# Mutating an antibody Fv against ribosomal protein S24e

The target is the archaeal 30S ribosomal protein S24e, with the sequence: MEIIDRKDNPLLNRVEMRFVWNHEGKATPTRREMVEAAAKSEPNAKKELTYIKDVRTVFGKGRTEGIALIYSSAESASMEPSYVSARHKDLFEESPSESKESTE

The starting binder is an antibody Fv with the sequence: VH: DVQLKQSGSSLVQPSQSLSVTCTVSGFSLTSYQVHWVRQSPGKGLEWLGVIYGSGKTDYNAAFISRLSITKDNSKSQVFFKMNSLQARDTAIYYCARDVDSSGNLVGMDYWGQGTSVTVSS VL: DIQVTQTPSSLSASLGGKVTITCKTSQDVGWFLAWYQHKPGKGPRLLIHYIDILQPGIPSRFSGSGSGRDYSFSISNLEPEDIATYYCLQLVDGGTFGGGTKLEIK

The two are predicted to dock like this:
């Protein structure tokens, strides 16, 4: 994931990022993968407060474009439209057998 | 500092080949893509092709049958060869670095000085 | 093969004025569109990449916008140094330059 534009939005208490992802010869990244990559690219970001929107894959070119929104708090994140929140629901749901995930 | 230096101007007879060497400094050919573009009288700019950091190439379909782009990463050199030149191929030929180092084609931020090529009829 | 139609082919405008140049693509090129300035005797100069992101050192009076197949480039507060030919470039499937727009200031 390459971050091509980053803006702080203090009125909405979020960071707004435009990103591109080159996955030529690979599967299109999942929403979970995009959320994790965006949160990893921003200091102190929480993946539970990270939302991916306006996702578009350029047909036949192995490139995906999108917008990542990273909120500073759950209260600020509640301002997201319900359809966006629904797409991110349960991405990071705790499994019955908990395991440590290493961030690379 | 990023620089691209091209081999000198050529006077080419019809049906002969053009070879241009682009020697780069200030960046690695393993990370950045290098494009080739020409500017012809009356036609403006034409994109000819690109070589990726990986060594993969992509060519303009109009030129693919007579165009070859190769490189030597250790010598920081990109080699452009075009066969079967005709009068319409008279142009200034440029090598240029893509701004992106992650495998996307985004735009050409640094350009060579150009190689003027004249094809006499 | 992606075709790019750039309009107009030439413009004449006054100092301090504003001009707009349009590129239409035969296919959706997403955000993979750049804008160039080309002056006689010089190599091309990248102004804008990813539709609307200015290169370092490019004045904010240059701007880009668009999506899908329709892209625009504008210069506001025209200065004498803006006399040049301008090109768009798609880079999603190889590269295709627009036909160019020659700008003159009167």
């Amino acid at each position: 994931m390459e971050i091509i534009d980053r803006k702080d939005n203090p009125l909405l208490n979020r960071v707004e990022m435009r990103f591109v992802w080159n996955h030529e010869g690979k599967a299109t990244p999942t929403r979970r993968e995009m959320v994790e990559a965006a949160a990893k690219s921003e200091p102190n970001a929480k993946k539970e407060l990270t939302y991916i929107k306006d996702v578009r894959t350029v047909f036949g070119k192995g490139r995906t474009e999108g917008i990542a929104l990273i909120y500073s708090s759950a209260e600020s994140a509640s301002m997201e439209p319900s359809y966006v929140s629904a797409r991110h629901k349960d991405l990071f749901e705790e499994s019955p057998s908990e395991s440590k995930e290493s961030t690379e | 500092d990023v620089q691209l230096k091209q081999s000198g101007s050529s006077l080419v007879q019809p049906s002969q080949s053009l070879s241009v060497t682009c020697t780069v400094s200030g960046f690695s050919l393993t990370s950045y893509q290098v494009h080739w573009v020409r500017q012809s009288p009356g036609k403006g700019l034409e994109w000819l092709g690109v070589i990726y950091g990986s060594g993969k190439t992509d060519y303009n379909a109009a030129f693919i049958s007579r165009l070859s782009i190769t490189k030597d990463n250790s010598k920081s050199q990109v080699f452009f060869k075009m066969n079967s030149l005709q009068a319409r191929d008279t142009a200034i030929y440029y090598c240029a670095r893509d701004v992106d180092s992650s495998g996307n084609l985004v735009g050409m931020d640094y350009w060579g000085q150009g190689t003027s090529v004249t094809v006499s009829s | 093969d992606i075709q790019v139609t750039q309009t107009p082919s030439s413009l004449s405008a006054s100092l301090g004025g504003k001009v707009t140049i349009t590129c239409k693509t035969s296919q959706d090129v997403g955000w993979f569109l750049a804008w160039y300035q080309h002056k006689p005797g010089k190599g091309p100069r990248l102004l804008i990449h990813y539709i609307d992101i200015l290169q370092p050192g490019i004045p904010s009076r240059f701007s880009g916008s668009g999506s899908g197949r329709d892209y625009s480039f504008s210069i506001s507060n025209l200065e004498p140094e803006d006399i040049a030919t301008y090109y768009c470039l798609q880079l999603v499937d190889g590269g295709t330059f627009g036909g160019g727009t020659k700008l003159e200031i009167k």

The site lies mostly on strands, where hydrophobic Ile4, Val20, Val58 and Ile67 sit among basic Arg18, Arg56 and Arg63, acidic Glu2, Asp5 and Glu65, and polar Asn22. A helix contributes Lys61 and a loop Glu24. Binder residues are labelled VH or VL and numbered sequentially along each chain; unlabelled residues belong to the target.

All structures and binding effects described here are computed, and none is measured. Each step mutates the baseline, the best design so far, which changes only when a variant is predicted to surpass it.

## Step 1: VH tyrosine 52 to leucine and VH glycine 103 to tyrosine

According to the prediction, this variant binds far worse than the baseline. VH Tyr52 in CDR-H2 only grazes Arg63, while VH Gly103 in CDR-H3 makes a backbone hydrogen bond to Asn22. The variant has no reliable pose. A ring replacing glycine may crowd the loop, although either mutation could be responsible.

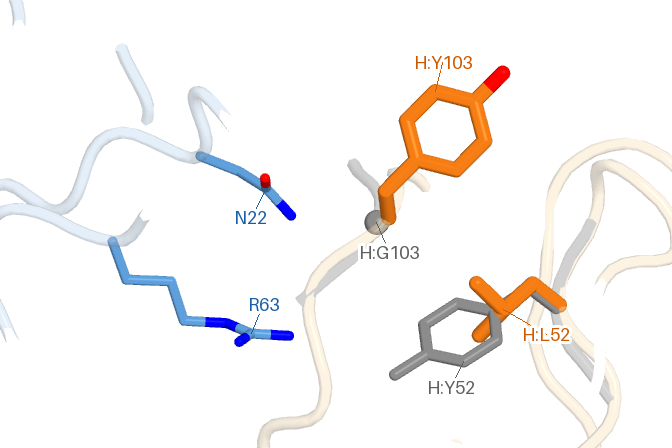
VH tyrosine 52 to leucine and glycine 103 to tyrosine, overlaid on the baseline pose near Asn22 and Arg63, with old side chains gray, new ones orange and target residues blue. Throughout, dashed lines are the polar contacts of just the one model drawn; the text goes by what most predictions agree on, which may be fewer bonds.

## Step 2: VH serine 102 to asparagine and VL valine 92 to aspartate

As a result of these mutations, predicted affinity increases, and the variant becomes the baseline. In CDR-L3, VL Val92 packs against Val58 and Lys61, whereas VL Asp92 forms salt bridges with Arg56 and Arg63 and a backbone hydrogen bond to Arg63. The arginines plausibly offset repulsion from nearby Glu65.

In CDR-H3, VH Asn102 keeps the serine's hydrogen bond to Glu2, packs against that residue and adds a backbone bond to Asn22. VH Asp58 also gains a salt bridge with Lys61. Either mutation may contribute to the gain.

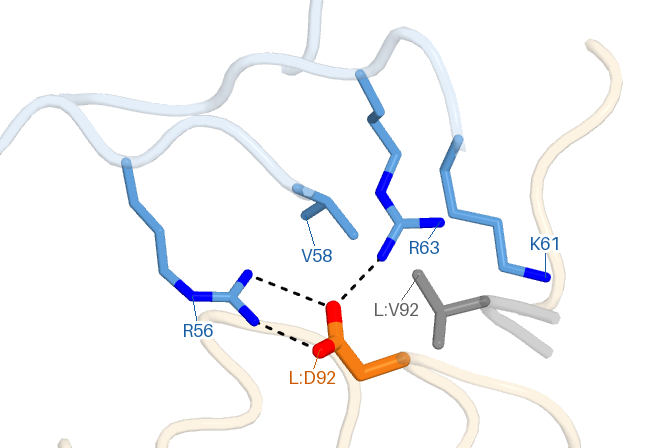
VL valine 92 to aspartate, with Arg56, Val58, Lys61 and Arg63.

## Step 3: VL valine 29 to serine and VL tyrosine 50 to methionine

This variant is predicted to be a much weaker binder than the baseline. VL residue 29 in CDR-L1 only brushes Arg56 in either form, and VL Met50 in CDR-L2 retains the tyrosine's packing on Ile4 and backbone hydrogen bond to Arg18. The contacts do not explain the loss.

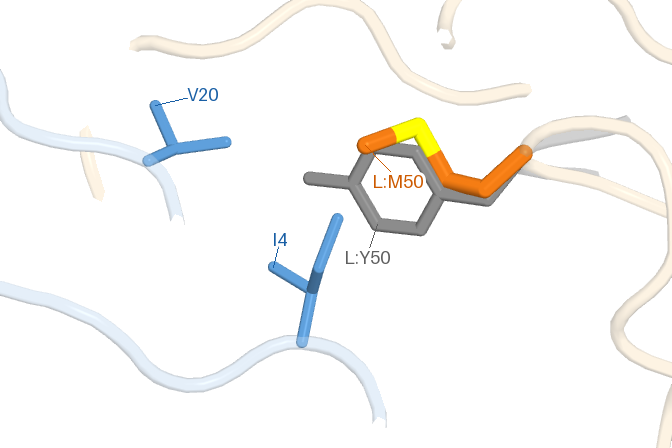
VL tyrosine 50 to methionine, with Ile4 and Val20.

## Step 4: VL aspartate 28 to valine and VL aspartate 92 to asparagine

These mutations probably impair binding severely. In the baseline, VL Asp28 in CDR-L1 holds Arg56 through a salt bridge and a backbone hydrogen bond, while VL Asp92 pairs with Arg56 and Arg63. The variant cannot be placed with confidence, perhaps because it removes both carboxylates facing these arginines.

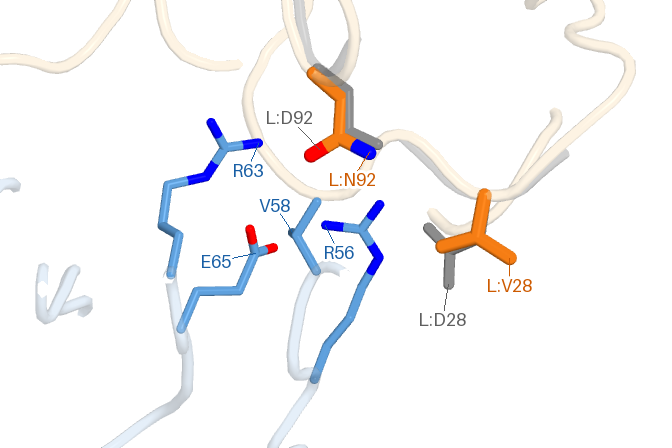
VL aspartate 28 to valine and aspartate 92 to asparagine, overlaid on the baseline pose beside Arg56, Arg63 and Glu65.

## Step 5: VH aspartate 100 to valine and VL aspartate 92 to asparagine

With this pair, the Fv is likely a far poorer binder than the baseline. VH Val100 in CDR-H3 removes a negative charge close to Glu2 but scarcely meets the target, and VH Asn104 loses its hydrogen bond to Glu2. VL Asn92 trades the aspartate's salt bridges for a hydrogen bond to Arg63 alone. Any relief of repulsion seems too small to cover these losses.

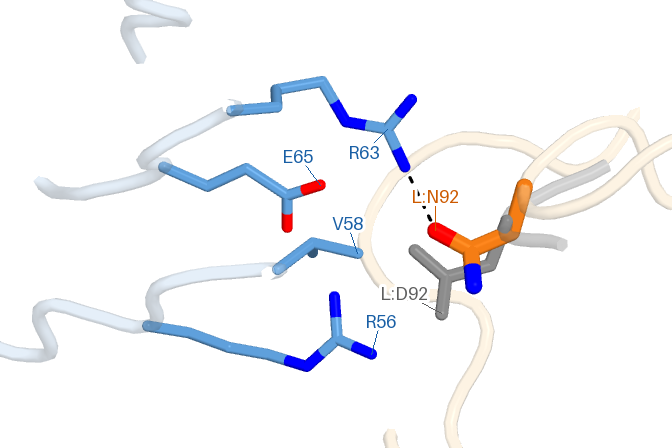
VL aspartate 92 to asparagine, with Arg56, Val58, Arg63 and Glu65.

## Step 6: VL aspartate 28 to glutamate and VL aspartate 92 to leucine

The computed verdict on these mutations is reduced binding. VL Glu28 preserves the salt bridge with Arg56 but loses the backbone bond. VL Leu92 packs against Val58 and gives up both arginines, while VH Asp58 loses Lys61. Hydrophobic contact appears to be an incomplete substitute for the polar network.

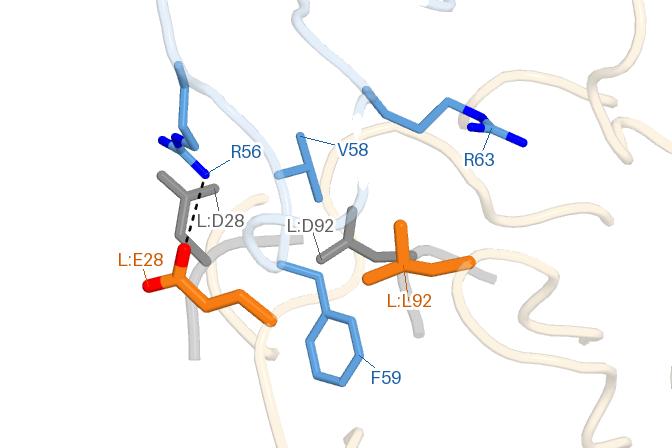
VL aspartate 28 to glutamate and aspartate 92 to leucine, with Arg56, Val58, Phe59 and Arg63.

## Step 7: VH glycine 103 to glutamine, VL tryptophan 31 to phenylalanine and VL aspartate 52 to asparagine

The prediction has this variant binding better than the baseline, and all three mutations are carried forward. In CDR-L1, VL Phe31 keeps the tryptophan's packing on Ile4, Arg18, Glu65 and Gly66 and its backbone bond to Glu65, losing Ile67. In CDR-L2, VL Asn52 replaces a salt bridge to Arg18 with a hydrogen bond. VH Gln103 lightly touches Asn22, where the baseline glycine has no stable contact.

The contacts offer no clear reason for the gain, but they suggest that a smaller ring and a neutral partner for Arg18 are sufficient.

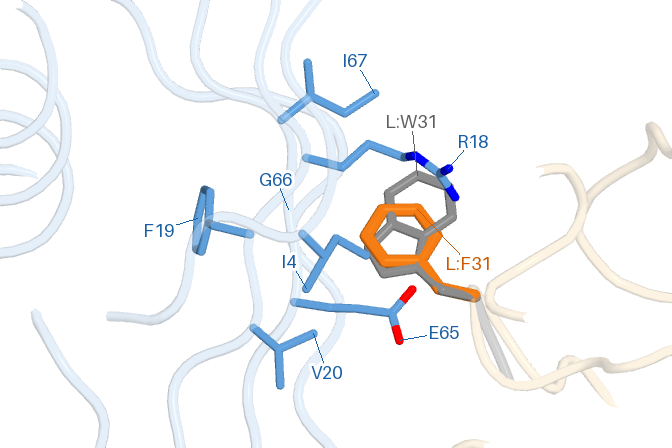
VL tryptophan 31 to phenylalanine, with Ile4, Arg18, Val20, Glu65, Gly66 and Ile67.

## Step 8: VL phenylalanine 31 to glycine, VL isoleucine 51 to alanine and VL glycine 94 to tyrosine

With these mutations, predicted affinity falls sharply, and no dependable pose emerges. VL Ile51 in CDR-L2 and VL Gly94 in CDR-L3 have only marginal contact with Arg18 and Lys61, respectively. VL Phe31 covers a broad patch that glycine cannot fill, making it the likeliest, though unproven, source of the loss.

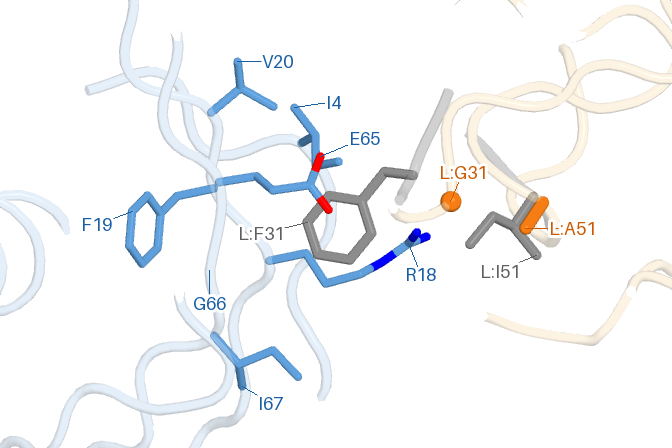
VL phenylalanine 31 to glycine and isoleucine 51 to alanine, overlaid on the baseline pose near Ile4, Arg18, Glu65 and Gly66.

## Step 9: VH asparagine 104 to histidine and VL tyrosine 50 to lysine

This variant is expected to be a far weaker binder than the baseline. VH Asn104 in CDR-H3 hydrogen-bonds to Asn22, and VL Tyr50 rests on Ile4 and Val20 with its backbone bonded to Arg18. The variant's pose is uncertain. Lysine would bring positive charge to a hydrophobic patch near an arginine, and histidine may not reproduce the amide's geometry.

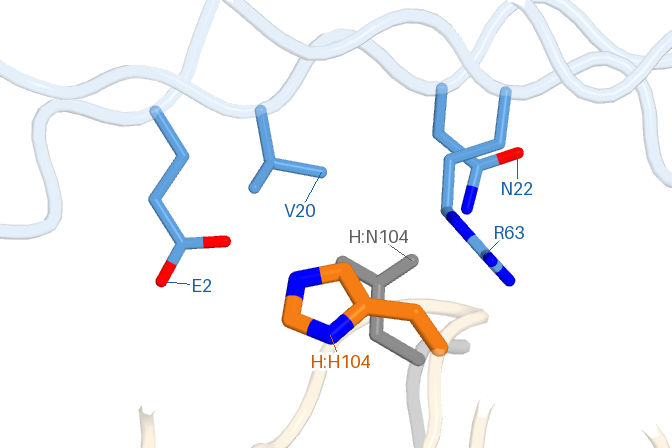
VH asparagine 104 to histidine, overlaid on the baseline pose beside Glu2, Val20, Asn22 and Arg63.

## Step 10: VL tyrosine 50 to lysine and VL aspartate 92 to tryptophan

This combination probably weakens binding greatly, and it yields no trustworthy pose. Lysine again replaces the ring over Ile4 and Val20, while a bulky indole replaces the carboxylate that pairs with Arg56 and Arg63. Both look ill matched to their surroundings, but their effects cannot be separated.

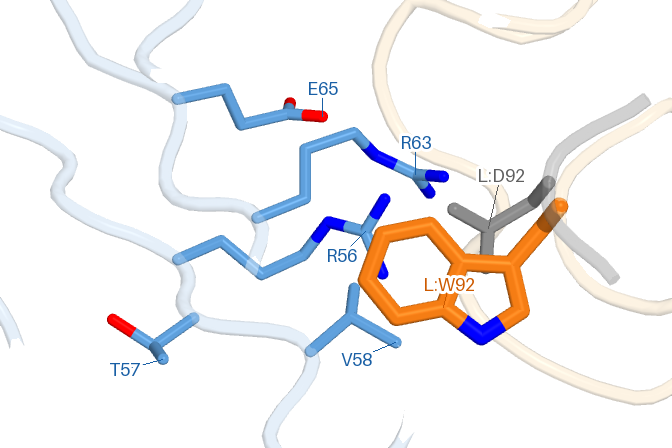
VL aspartate 92 to tryptophan, overlaid on the baseline pose beside Arg56, Val58, Arg63 and Glu65.

## Step 11: VH aspartate 100 to leucine, VL phenylalanine 32 to histidine and VL isoleucine 53 to leucine

So mutated, the Fv is likely a poorer binder than the baseline. In CDR-L1, VL His32 gains hydrogen bonds to Arg63 and Glu65 and still packs on Arg63, but loses the phenylalanine's contact with Val20. VL Leu53 in CDR-L2 meets Asp5 as isoleucine does. VH Leu100 removes the charge near Glu2 without finding a lasting partner, and VH Asn102 loses its backbone bond to Asn22. The new hydrogen bonds apparently fail to compensate.

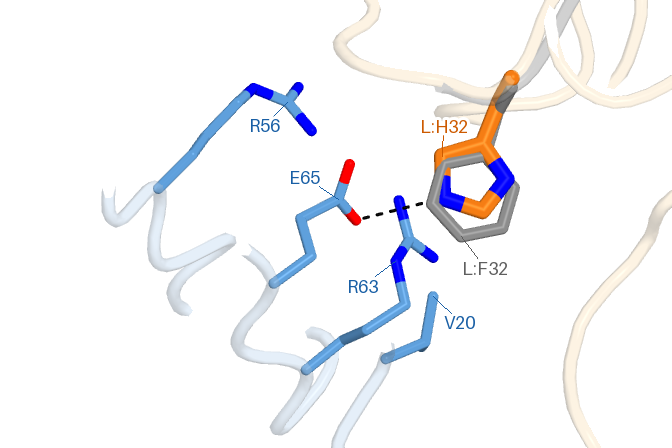
VL phenylalanine 32 to histidine, with Val20, Arg56, Arg63 and Glu65.

## Step 12: VL phenylalanine 31 to glutamine and VL isoleucine 53 to arginine

The predicted verdict is greatly reduced binding, with no convincing pose. VL Ile53 packs against Asp5, so arginine might offer a salt bridge there. However, flexible, polar glutamine is presumably a poor replacement for the flat VL Phe31 ring over Ile4 and Gly66. Neither mutation is tested alone.

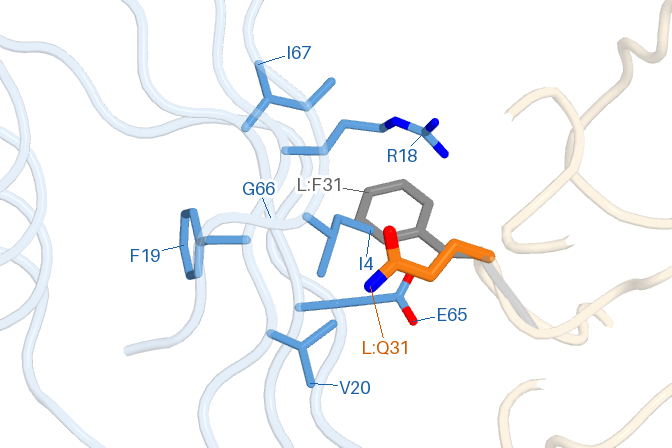
VL phenylalanine 31 to glutamine, overlaid on the baseline pose near Ile4, Arg18, Glu65 and Gly66.

## Step 13: VL aspartate 92 to threonine and VL glycine 94 to aspartate

According to the prediction, this variant binds better than the baseline, which it replaces. VL Thr92 holds both Arg56 and Arg63 by hydrogen bonds instead of salt bridges, keeps the backbone bond to Arg63, and brings no negative charge near Glu65. VL Asp94 has no persistent contact, although it preserves the loop's net charge.

Elsewhere, VH Tyr52 gains a hydrogen bond to Lys61 and VL Phe32 packs on Glu65, while VH Asn102 loses its hydrogen bonds and VL Asp93 its salt bridge with Lys61. Engaging both arginines without repelling Glu65 is a plausible advantage, though VL Asp94 may also contribute.

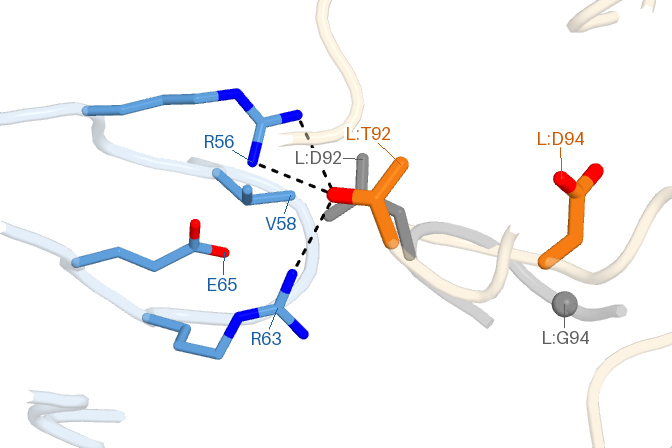
VL aspartate 92 to threonine and glycine 94 to aspartate, with Arg56, Val58, Arg63 and Glu65.

## Step 14: VL phenylalanine 31 to tryptophan, VL asparagine 52 to aspartate and VL threonine 92 to valine

As a result of these reversions, computed affinity drops steeply. VL Trp31 adds packing on Val20 and a hydrogen bond to Glu65, and VL Asp52 restores the salt bridge with Arg18. VL Val92, however, abandons the arginines for Val58 and Lys61. VL Asp28 also loses its backbone bond to Arg56, and VH Tyr52 its bond to Lys61. Since valine resembles threonine in shape, the missing hydroxyl is a reasonable suspect.

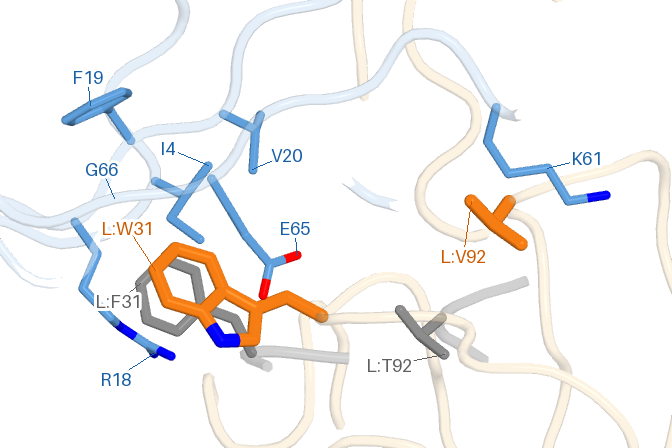
VL phenylalanine 31 to tryptophan and threonine 92 to valine, with Ile4, Arg18, Val20, Lys61 and Glu65.

## Step 15: VL aspartate 28 to phenylalanine and VL threonine 92 to valine

This variant is modelled as a much weaker binder than the baseline. VL Phe28 packs against Arg56 and Glu65 but forfeits the salt bridge and backbone bond to Arg56. VL Val92 packs on Val58 and keeps the backbone bond to Arg63, without the threonine's side-chain hydrogen bonds. Arg56 thus loses its polar partners at both positions, which may account for the decline.

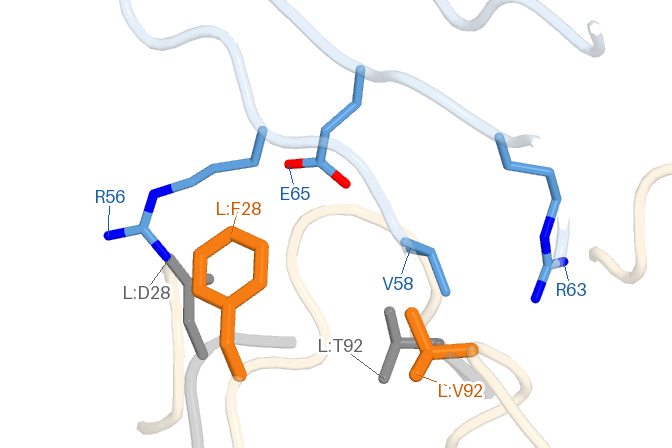
VL aspartate 28 to phenylalanine and threonine 92 to valine, with Arg56, Val58, Arg63 and Glu65.

## The resulting design

The best design comes from step 13. It has a confidently modelled interface and is predicted to bind far better than the starting Fv. It carries the mutations to VH Asn102 and Gln103 and to VL Phe31, Asn52, Thr92 and Asp94, giving the sequence: VH: DVQLKQSGSSLVQPSQSLSVTCTVSGFSLTSYQVHWVRQSPGKGLEWLGVIYGSGKTDYNAAFISRLSITKDNSKSQVFFKMNSLQARDTAIYYCARDVDSNQNLVGMDYWGQGTSVTVSS VL: DIQVTQTPSSLSASLGGKVTITCKTSQDVGFFLAWYQHKPGKGPRLLIHYINILQPGIPSRFSGSGSGRDYSFSISNLEPEDIATYYCLQLTDDGTFGGGTKLEIK

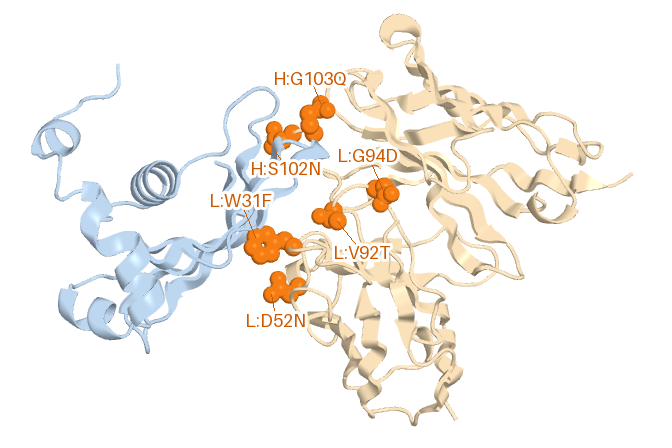
The final complex, with the target pale blue, the binder pale orange and side chains that differ from the start as orange spheres.

## What the target asks of a binder

Because mutations are always made in combination, preferences at single positions remain inferences. At Arg56 and Arg63, the predictions favor aspartate at VL 28 and a small polar side chain at VL 92 that reaches both arginines. Threonine appears best there and aspartate also serves, whereas asparagine reaches only Arg63.

Over Ile4, Val20 and Gly66, they favor aromatic rings: VL Phe31, Phe32 and Tyr50. A neutral amide at VL 52 suffices for Arg18. Around this core, the favored design pairs VH Asn104 with Glu2 and Asn22, VH Lys56 with Glu24, and VH Tyr52, VH Asp58 and VL Asp93 with Lys61.

The predictions argue against hydrophobic side chains at VL 28 or 92, glycine or glutamine at VL 31, and lysine or methionine at VL 50. Neither variant with a hydrophobic residue at VH 100 improves, despite removing a like charge near Glu2. Overall, they favor preserving the aromatic core while giving the neighboring arginines compact, well-placed polar partners.